# Reviewing a minibinder for Legionella enamine/imine deaminase

This site on Legionella enamine/imine deaminase asks a binder to cover a largely helical patch of alanine, proline and larger hydrophobic residues while accommodating the lysines and glutamate among them. The starting design is a helical minibinder of 93 residues. All structures and binding effects here are computed predictions, and none was measured experimentally.

Target sequence: MKKLIEVDNVYNYDHLGFTNCVSYNGIIYITGQAGIDAQGNLVDPGIKEQAVKTFENIQTVLKAAGASLADILAMTCFIVDIEKNGPAFFATRAKMMPVNSFTSASIGISKLAMPGLLVEVQCTAALPSKTHL

Starting binder: SKDFGPALDLAAELLSALAAYLKQKGKIEDSKEFVRAYGYGLEAIYMLASTKERFADLMKDFFLDIAEDYEKKGADLSRFREAVDELYEKILS

This is the structural model for those sequences.
Amino acid sequence: MKKLIEVDNVYNYDHLGFTNCVSYNGIIYITGQAGIDAQGNLVDPGIKEQAVKTFENIQTVLKAAGASLADILAMTCFIVDIEKNGPAFFATRAKMMPVNSFTSASIGISKLAMPGLLVEVQCTAALPSKTHL
Amino acid sequence: SKDFGPALDLAAELLSALAAYLKQKGKIEDSKEFVRAYGYGLEAIYMLASTKERFADLMKDFFLDIAEDYEKKGADLSRFREAVDELYEKILS
Repeated sequence: MKKLIEVDNVYNYDHLGFTNCVSYNGIIYITGQAGIDAQGNLVDPGIKEQAVKTFENIQTVLKAAGASLADILAMTCFIVDIEKNGPAFFATRAKMMPVNSFTSASIGISKLAMPGLLVEVQCTAALPSKTHL
Repeated sequence: SKDFGPALDLAAELLSALAAYLKQKGKIEDSKEFVRAYGYGLEAIYMLASTKERFADLMKDFFLDIAEDYEKKGADLSRFREAVDELYEKILS
């Protein structure tokens, strides 16, 4: 059964007609996350700080679903000026993700939906198995 | 099909030397993890660059950004910055 998962301490998208986290059939679907705080403010103009915040936001969303970054199955990375920003993004992701634990696409784009955003990451993850006695 | 693979090899050697130096100075704990993470950045530069000239430009910017981060943490990276300039010129020669 499709389940909407409420997530605290990340930006809330209800006013735009979608939500941060939905689960169905053992899979967690996560709205694209970016380098913004829970109030929607850009945390830093720089790619490294935005990438860290992006993965912290994904981690917060996953925690609300009972999961962690290790449960990510797939991600799509949208990167403004990928020649300039890609290398630092990939190094940052490498520091934050378990080695070789996810599938990925990385796409260079001209602009993201909010001024100053350099990266957005959309993920799916595995819903952890329930504890068994 | 790219003919500047040796430039990537030299950049990887420079990254390894930086990691060893920073570990010796107590600025990082795990030199292999440092090389792995920033090595993904160098691989991305190699994949993104269409020419060795573009590779050299992106590589220089990448290494100079790393140097700035660790200088803020108190490391002396003046010799590393010189090595980056030397590698840049070597790639372009």

The binder's second helix lies along the target from I82 to V99, while its third reaches target E83, P87 and K48. Each round makes one change to the parent sequence, meaning the best design so far.

## Round 1: Y40A

Binder Y40, in helix 2, rests against target A94. It would seem that Y40A leaves predicted affinity higher, and the change is kept. The alanine contacts target F90, suggesting that removing the bulky ring lets the helices fit together better.

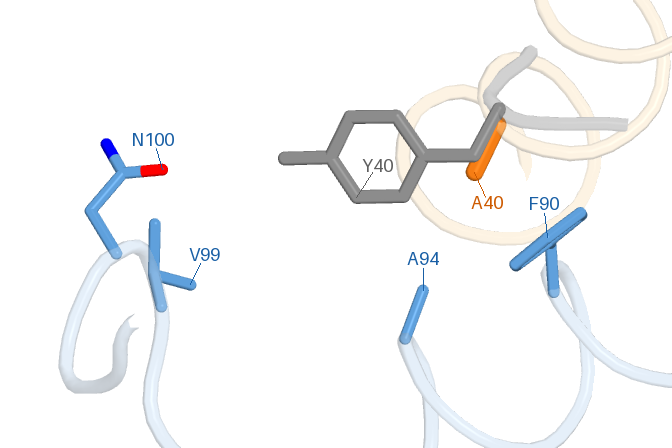
Y40A is shown near target F90, A94, V99 and N100, with the old side chain gray, the new one orange and target residues blue. Dashes in these pictures mark polar contacts in a single prediction; the text goes by what most predictions agree on, which may be fewer bonds.

## Round 2: F62L

Binder F62, in helix 3, lies against target P87. Compared with the parent sequence, the F62L variant is predicted to bind far more weakly, so F62 stays. No reliable bound arrangement emerges, leaving the leucine's contacts unknown. Aromatic rings often stack well on proline, and leucine may be unable to replace that flat face.

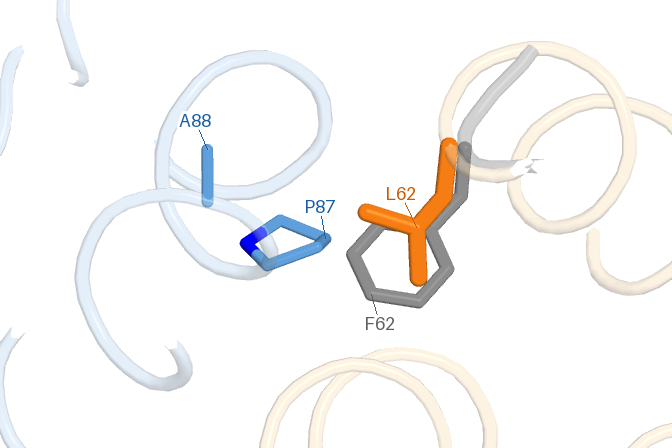
F62L is shown with target P87 and A88.

## Round 3: A37I

Binder A37, in helix 2, touches target K95. For the A37I variant, computed affinity improves, and the change joins Y40A. Isoleucine reaches both target A91 and K95, while binder Y38 loses its packing and hydrogen bond with K95. The added nonpolar contact plausibly outweighs that loss.

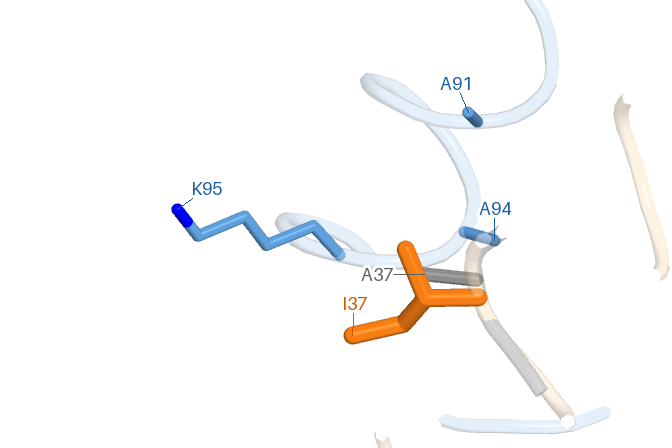
A37I is shown with target A91, A94 and K95.

## Round 4: L58E

Binder L58, in helix 3, sits against target E83. L58E appears to leave modelled affinity much lower and is discarded. The glutamate contacts target K84 and forms a salt bridge with it, but also lies near the negative E83. Binder R54 meanwhile ends up near the positive K84. These repulsions, with the loss of leucine packing, probably cost more than the bridge returns.

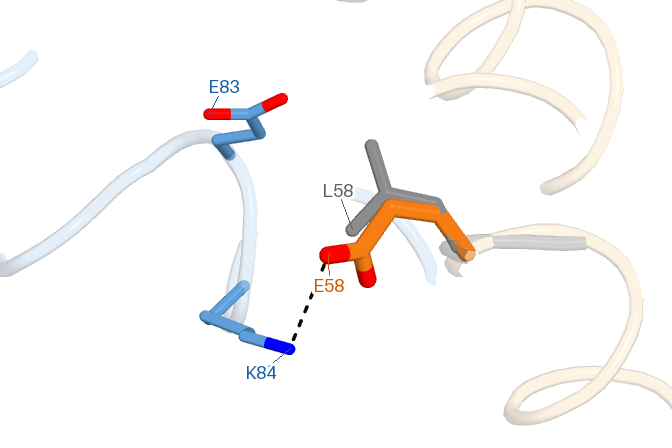
L58E is shown with target E83 and K84.

## Round 5: F62P

In the current parent sequence, binder F62 covers target P87 and A91. The F62P variant is predicted to bind far more weakly and is dropped. It cannot be placed on the target with confidence. Proline can disrupt helix 3, but since helix-friendly leucine also fares badly, losing the ring may be explanation enough.

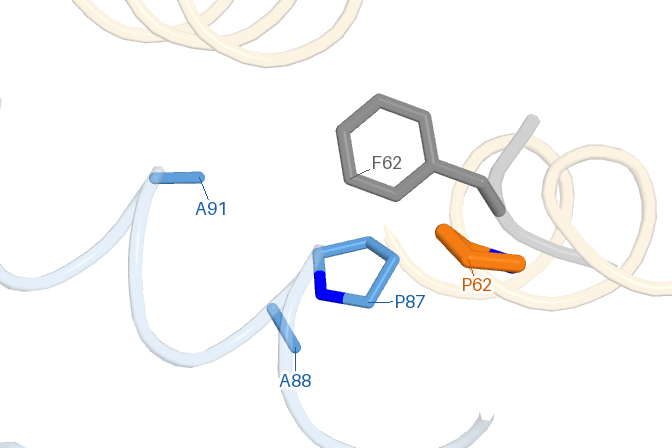
F62P, laid onto the earlier design's pose, is shown with target P87, A88 and A91.

## Round 6: A40E

Binder A40 now only grazes target F90 and A94. For the A40E variant, predicted affinity declines, so alanine remains. Glutamate lies against target A94, as tyrosine did, and gains no charged partner. Both results suggest that this nonpolar spot suits a small side chain.

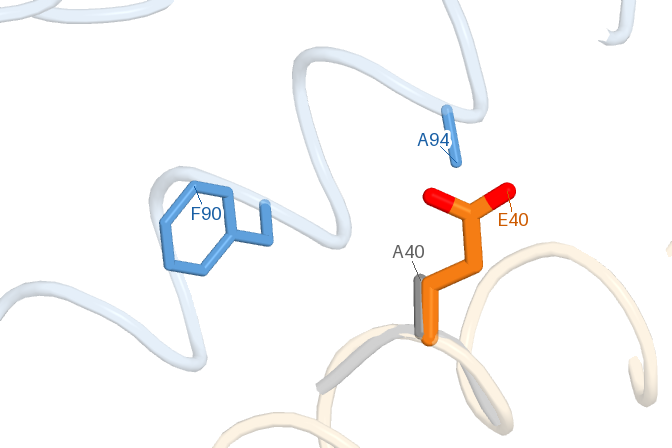
A40E is shown with target F90 and A94.

## Round 7: I37N

Binder I37 contacts target A91 and K95. It would seem that I37N leaves computed affinity far lower, and isoleucine is retained. Asparagine touches target A94 and K95, and binder R36 loses its hydrogen bond to the A94 backbone. A polar amide probably fits this hydrophobic contact poorly and disturbs its neighbor.

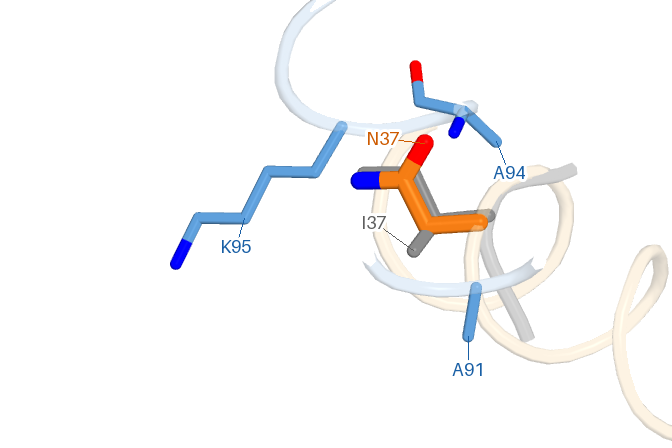
I37N is shown with target A91, A94 and K95.

## Round 8: L18A

Binder L18, in helix 1, has no lasting contact with the target. The L18A variant and the parent sequence are predicted to bind about equally, so the change is not adopted. Alanine also stays off the interface, which likely explains the indifference.

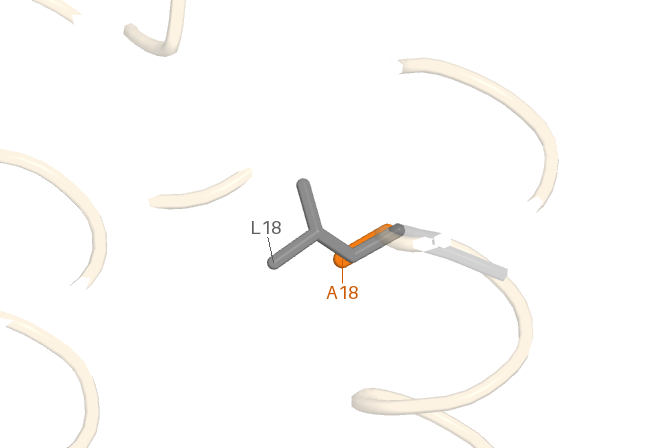
L18A is shown, with no target residue close enough to draw.

## Round 9: I45A

Binder I45, in helix 2, leans on target P87. For the I45A variant, modelled affinity improves, and the change is carried forward with Y40A and A37I. Alanine only brushes P87, and binder I37 loses contact with target A91. These reduced contacts do not explain the gain, though relief of crowding near the proline is possible.

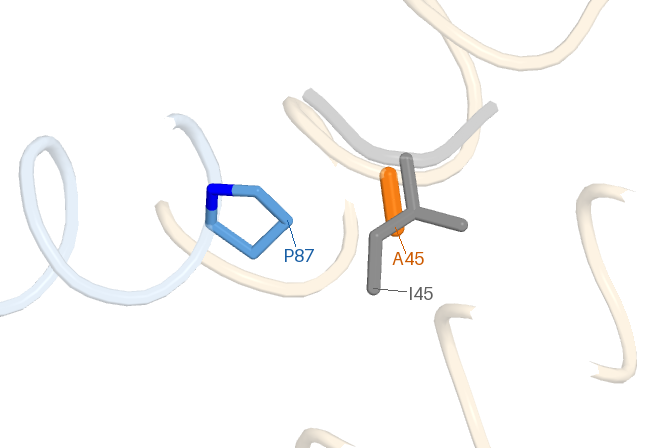
I45A is shown with target P87.

## Round 10: Y38E

Binder Y38, in helix 2, now makes only glancing contact with target A91. Y38E seems to leave predicted affinity about where it was, and tyrosine stays. Glutamate skims A91 in the same way, while binder D65 loses its packing against target K48. Position 38 appears to contribute little in this background.

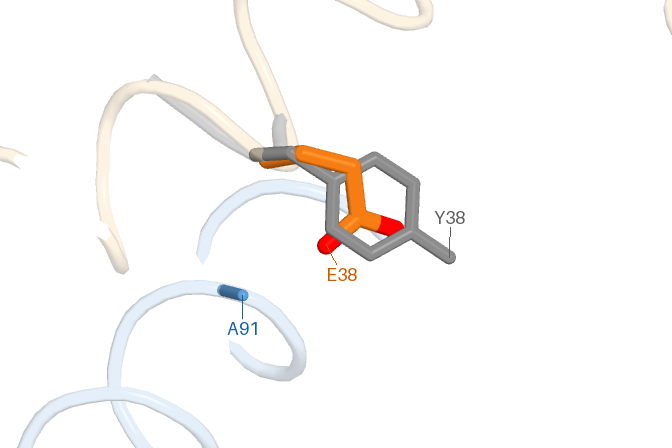
Y38E is shown with target A91.

## Round 11: D69E

Binder D69, in helix 3, forms a salt bridge with target K48. Against the parent sequence, the D69E variant is expected to bind about the same and is not kept. The longer acid preserves the bridge, while binder D65 loses both its packing and its salt bridge with K48. One acidic partner may be enough for this lysine.

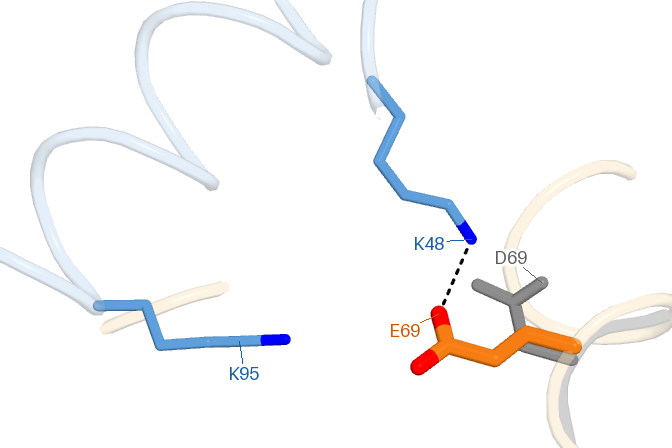
D69E is shown with target K48 and K95.

## Round 12: E43R

Binder E43 lies in helix 2 but does not consistently meet the target. For the E43R variant, computed affinity holds steady, and the parent sequence stands. Arginine finds no stable partner either, although binder I37 regains contact with target A91. The charge here seems to matter little.

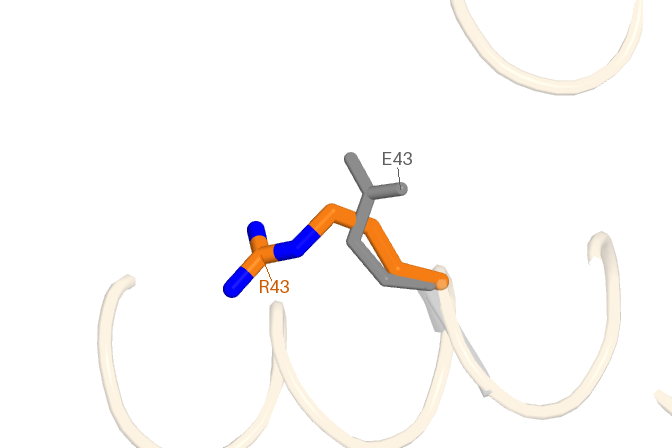
E43R is shown, with no target residue near enough to include.

## Round 13: K25E

Binder K25, in helix 1, makes no sustained target contact. It would seem that K25E leaves predicted affinity essentially unchanged, so lysine remains. Glutamate is likewise unengaged, probably too distant for the charge reversal to register.

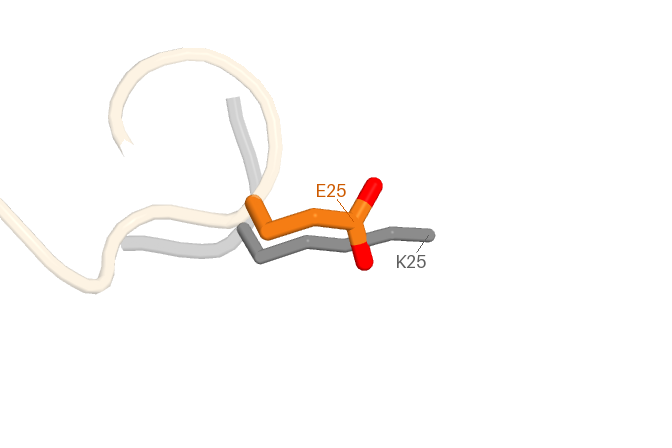
K25E is shown, with no target residue within drawing range.

## Round 14: I37L

Binder I37 rests against target K95 in the parent sequence. The I37L variant is predicted to bind much more weakly and is rejected. Leucine touches target A94 and K95, the same pattern as asparagine. Because leucine matches isoleucine in size and is similarly hydrophobic, shape is the likely cause: it branches one carbon farther from the backbone.

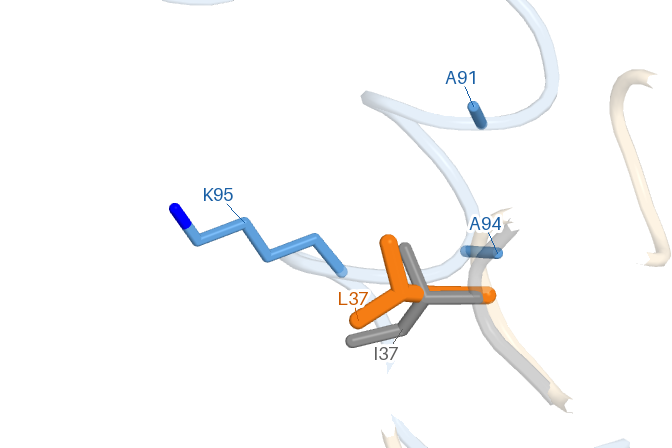
I37L is shown with target A91, A94 and K95.

## Round 15: I37V

Binder I37, still against target K95, is shortened to valine. For the I37V variant, modelled affinity holds steady, and isoleucine stays. Valine contacts target A91 and K95. It shares isoleucine's branch at the beta carbon, which alanine, asparagine and leucine lack, supporting a preference for nonpolar bulk near the backbone.

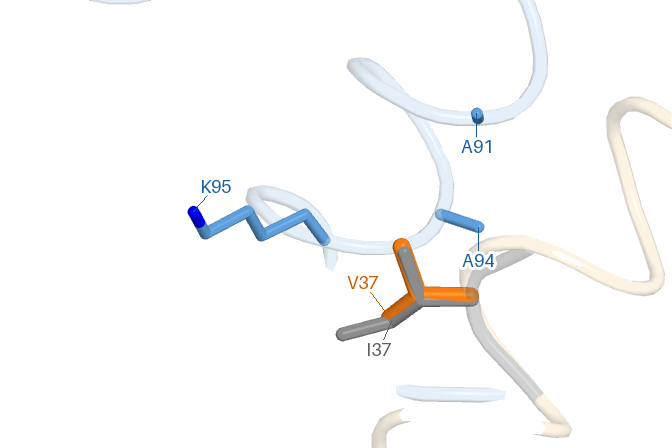
I37V is shown with target A91, A94 and K95.

## Round 16: L92T

Binder L92, in helix 4, has no persistent contact with the target. L92T appears to leave computed affinity where it was and is not adopted. Threonine also stays clear of the interface, and the loss of packing between binder D65 and target K48 again has no evident cost.

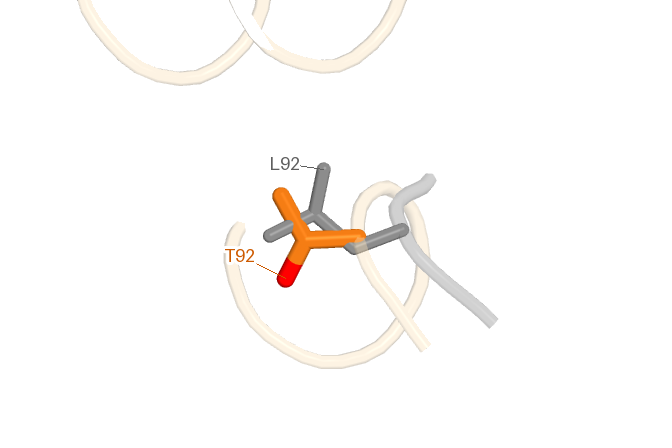
L92T is shown, with no target residue close enough to appear.

## The resulting design: A37I, Y40A and I45A

The best design overall combines three changes in helix 2. It is predicted to bind far better than the starting binder, and its interface is modelled with confidence.

Final binder: SKDFGPALDLAAELLSALAAYLKQKGKIEDSKEFVRIYGAGLEAAYMLASTKERFADLMKDFFLDIAEDYEKKGADLSRFREAVDELYEKILS

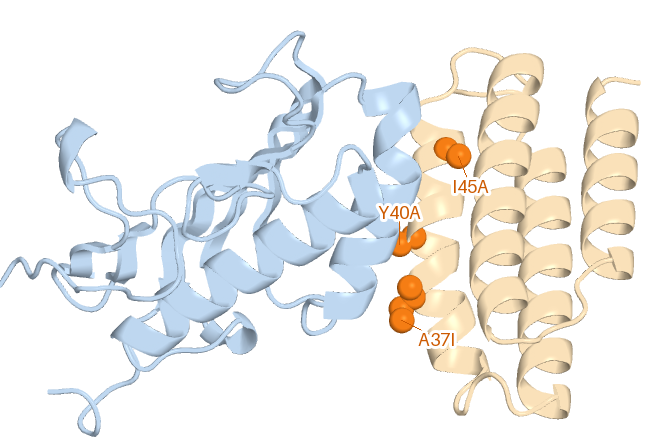
The whole final complex is shown with the target pale blue, the binder pale orange and the side chains changed by A37I, Y40A and I45A as orange spheres.

## What this target wants from a binder

On binder helix 2, the predictions favor a beta-branched hydrophobic residue, isoleucine or valine, at position 37 against target K95. They favor small residues at positions 40 and 45, near target F90, A94 and P87. Binder R36 hydrogen-bonds to the target A94 backbone and touches V99, while binder A44 meets target F90 and binder L48 meets target I82 and E83. These contacts persist in the final design, though the positions are untested.

On helix 3, the predictions favor phenylalanine at 62 over target P87 and A91, and leucine at 58 against target E83. Binder R54 pairs with that glutamate, and binder D65 and D69 pair with target K48, with either acid serving at 69. The changes tried at binder positions 18, 25, 38, 43 and 92 make little predicted difference.

The models argue against restoring bulk at 40 or 45, placing leucine or asparagine at 37, removing the ring at 62, or putting an acid at 58, even when it gains a salt bridge.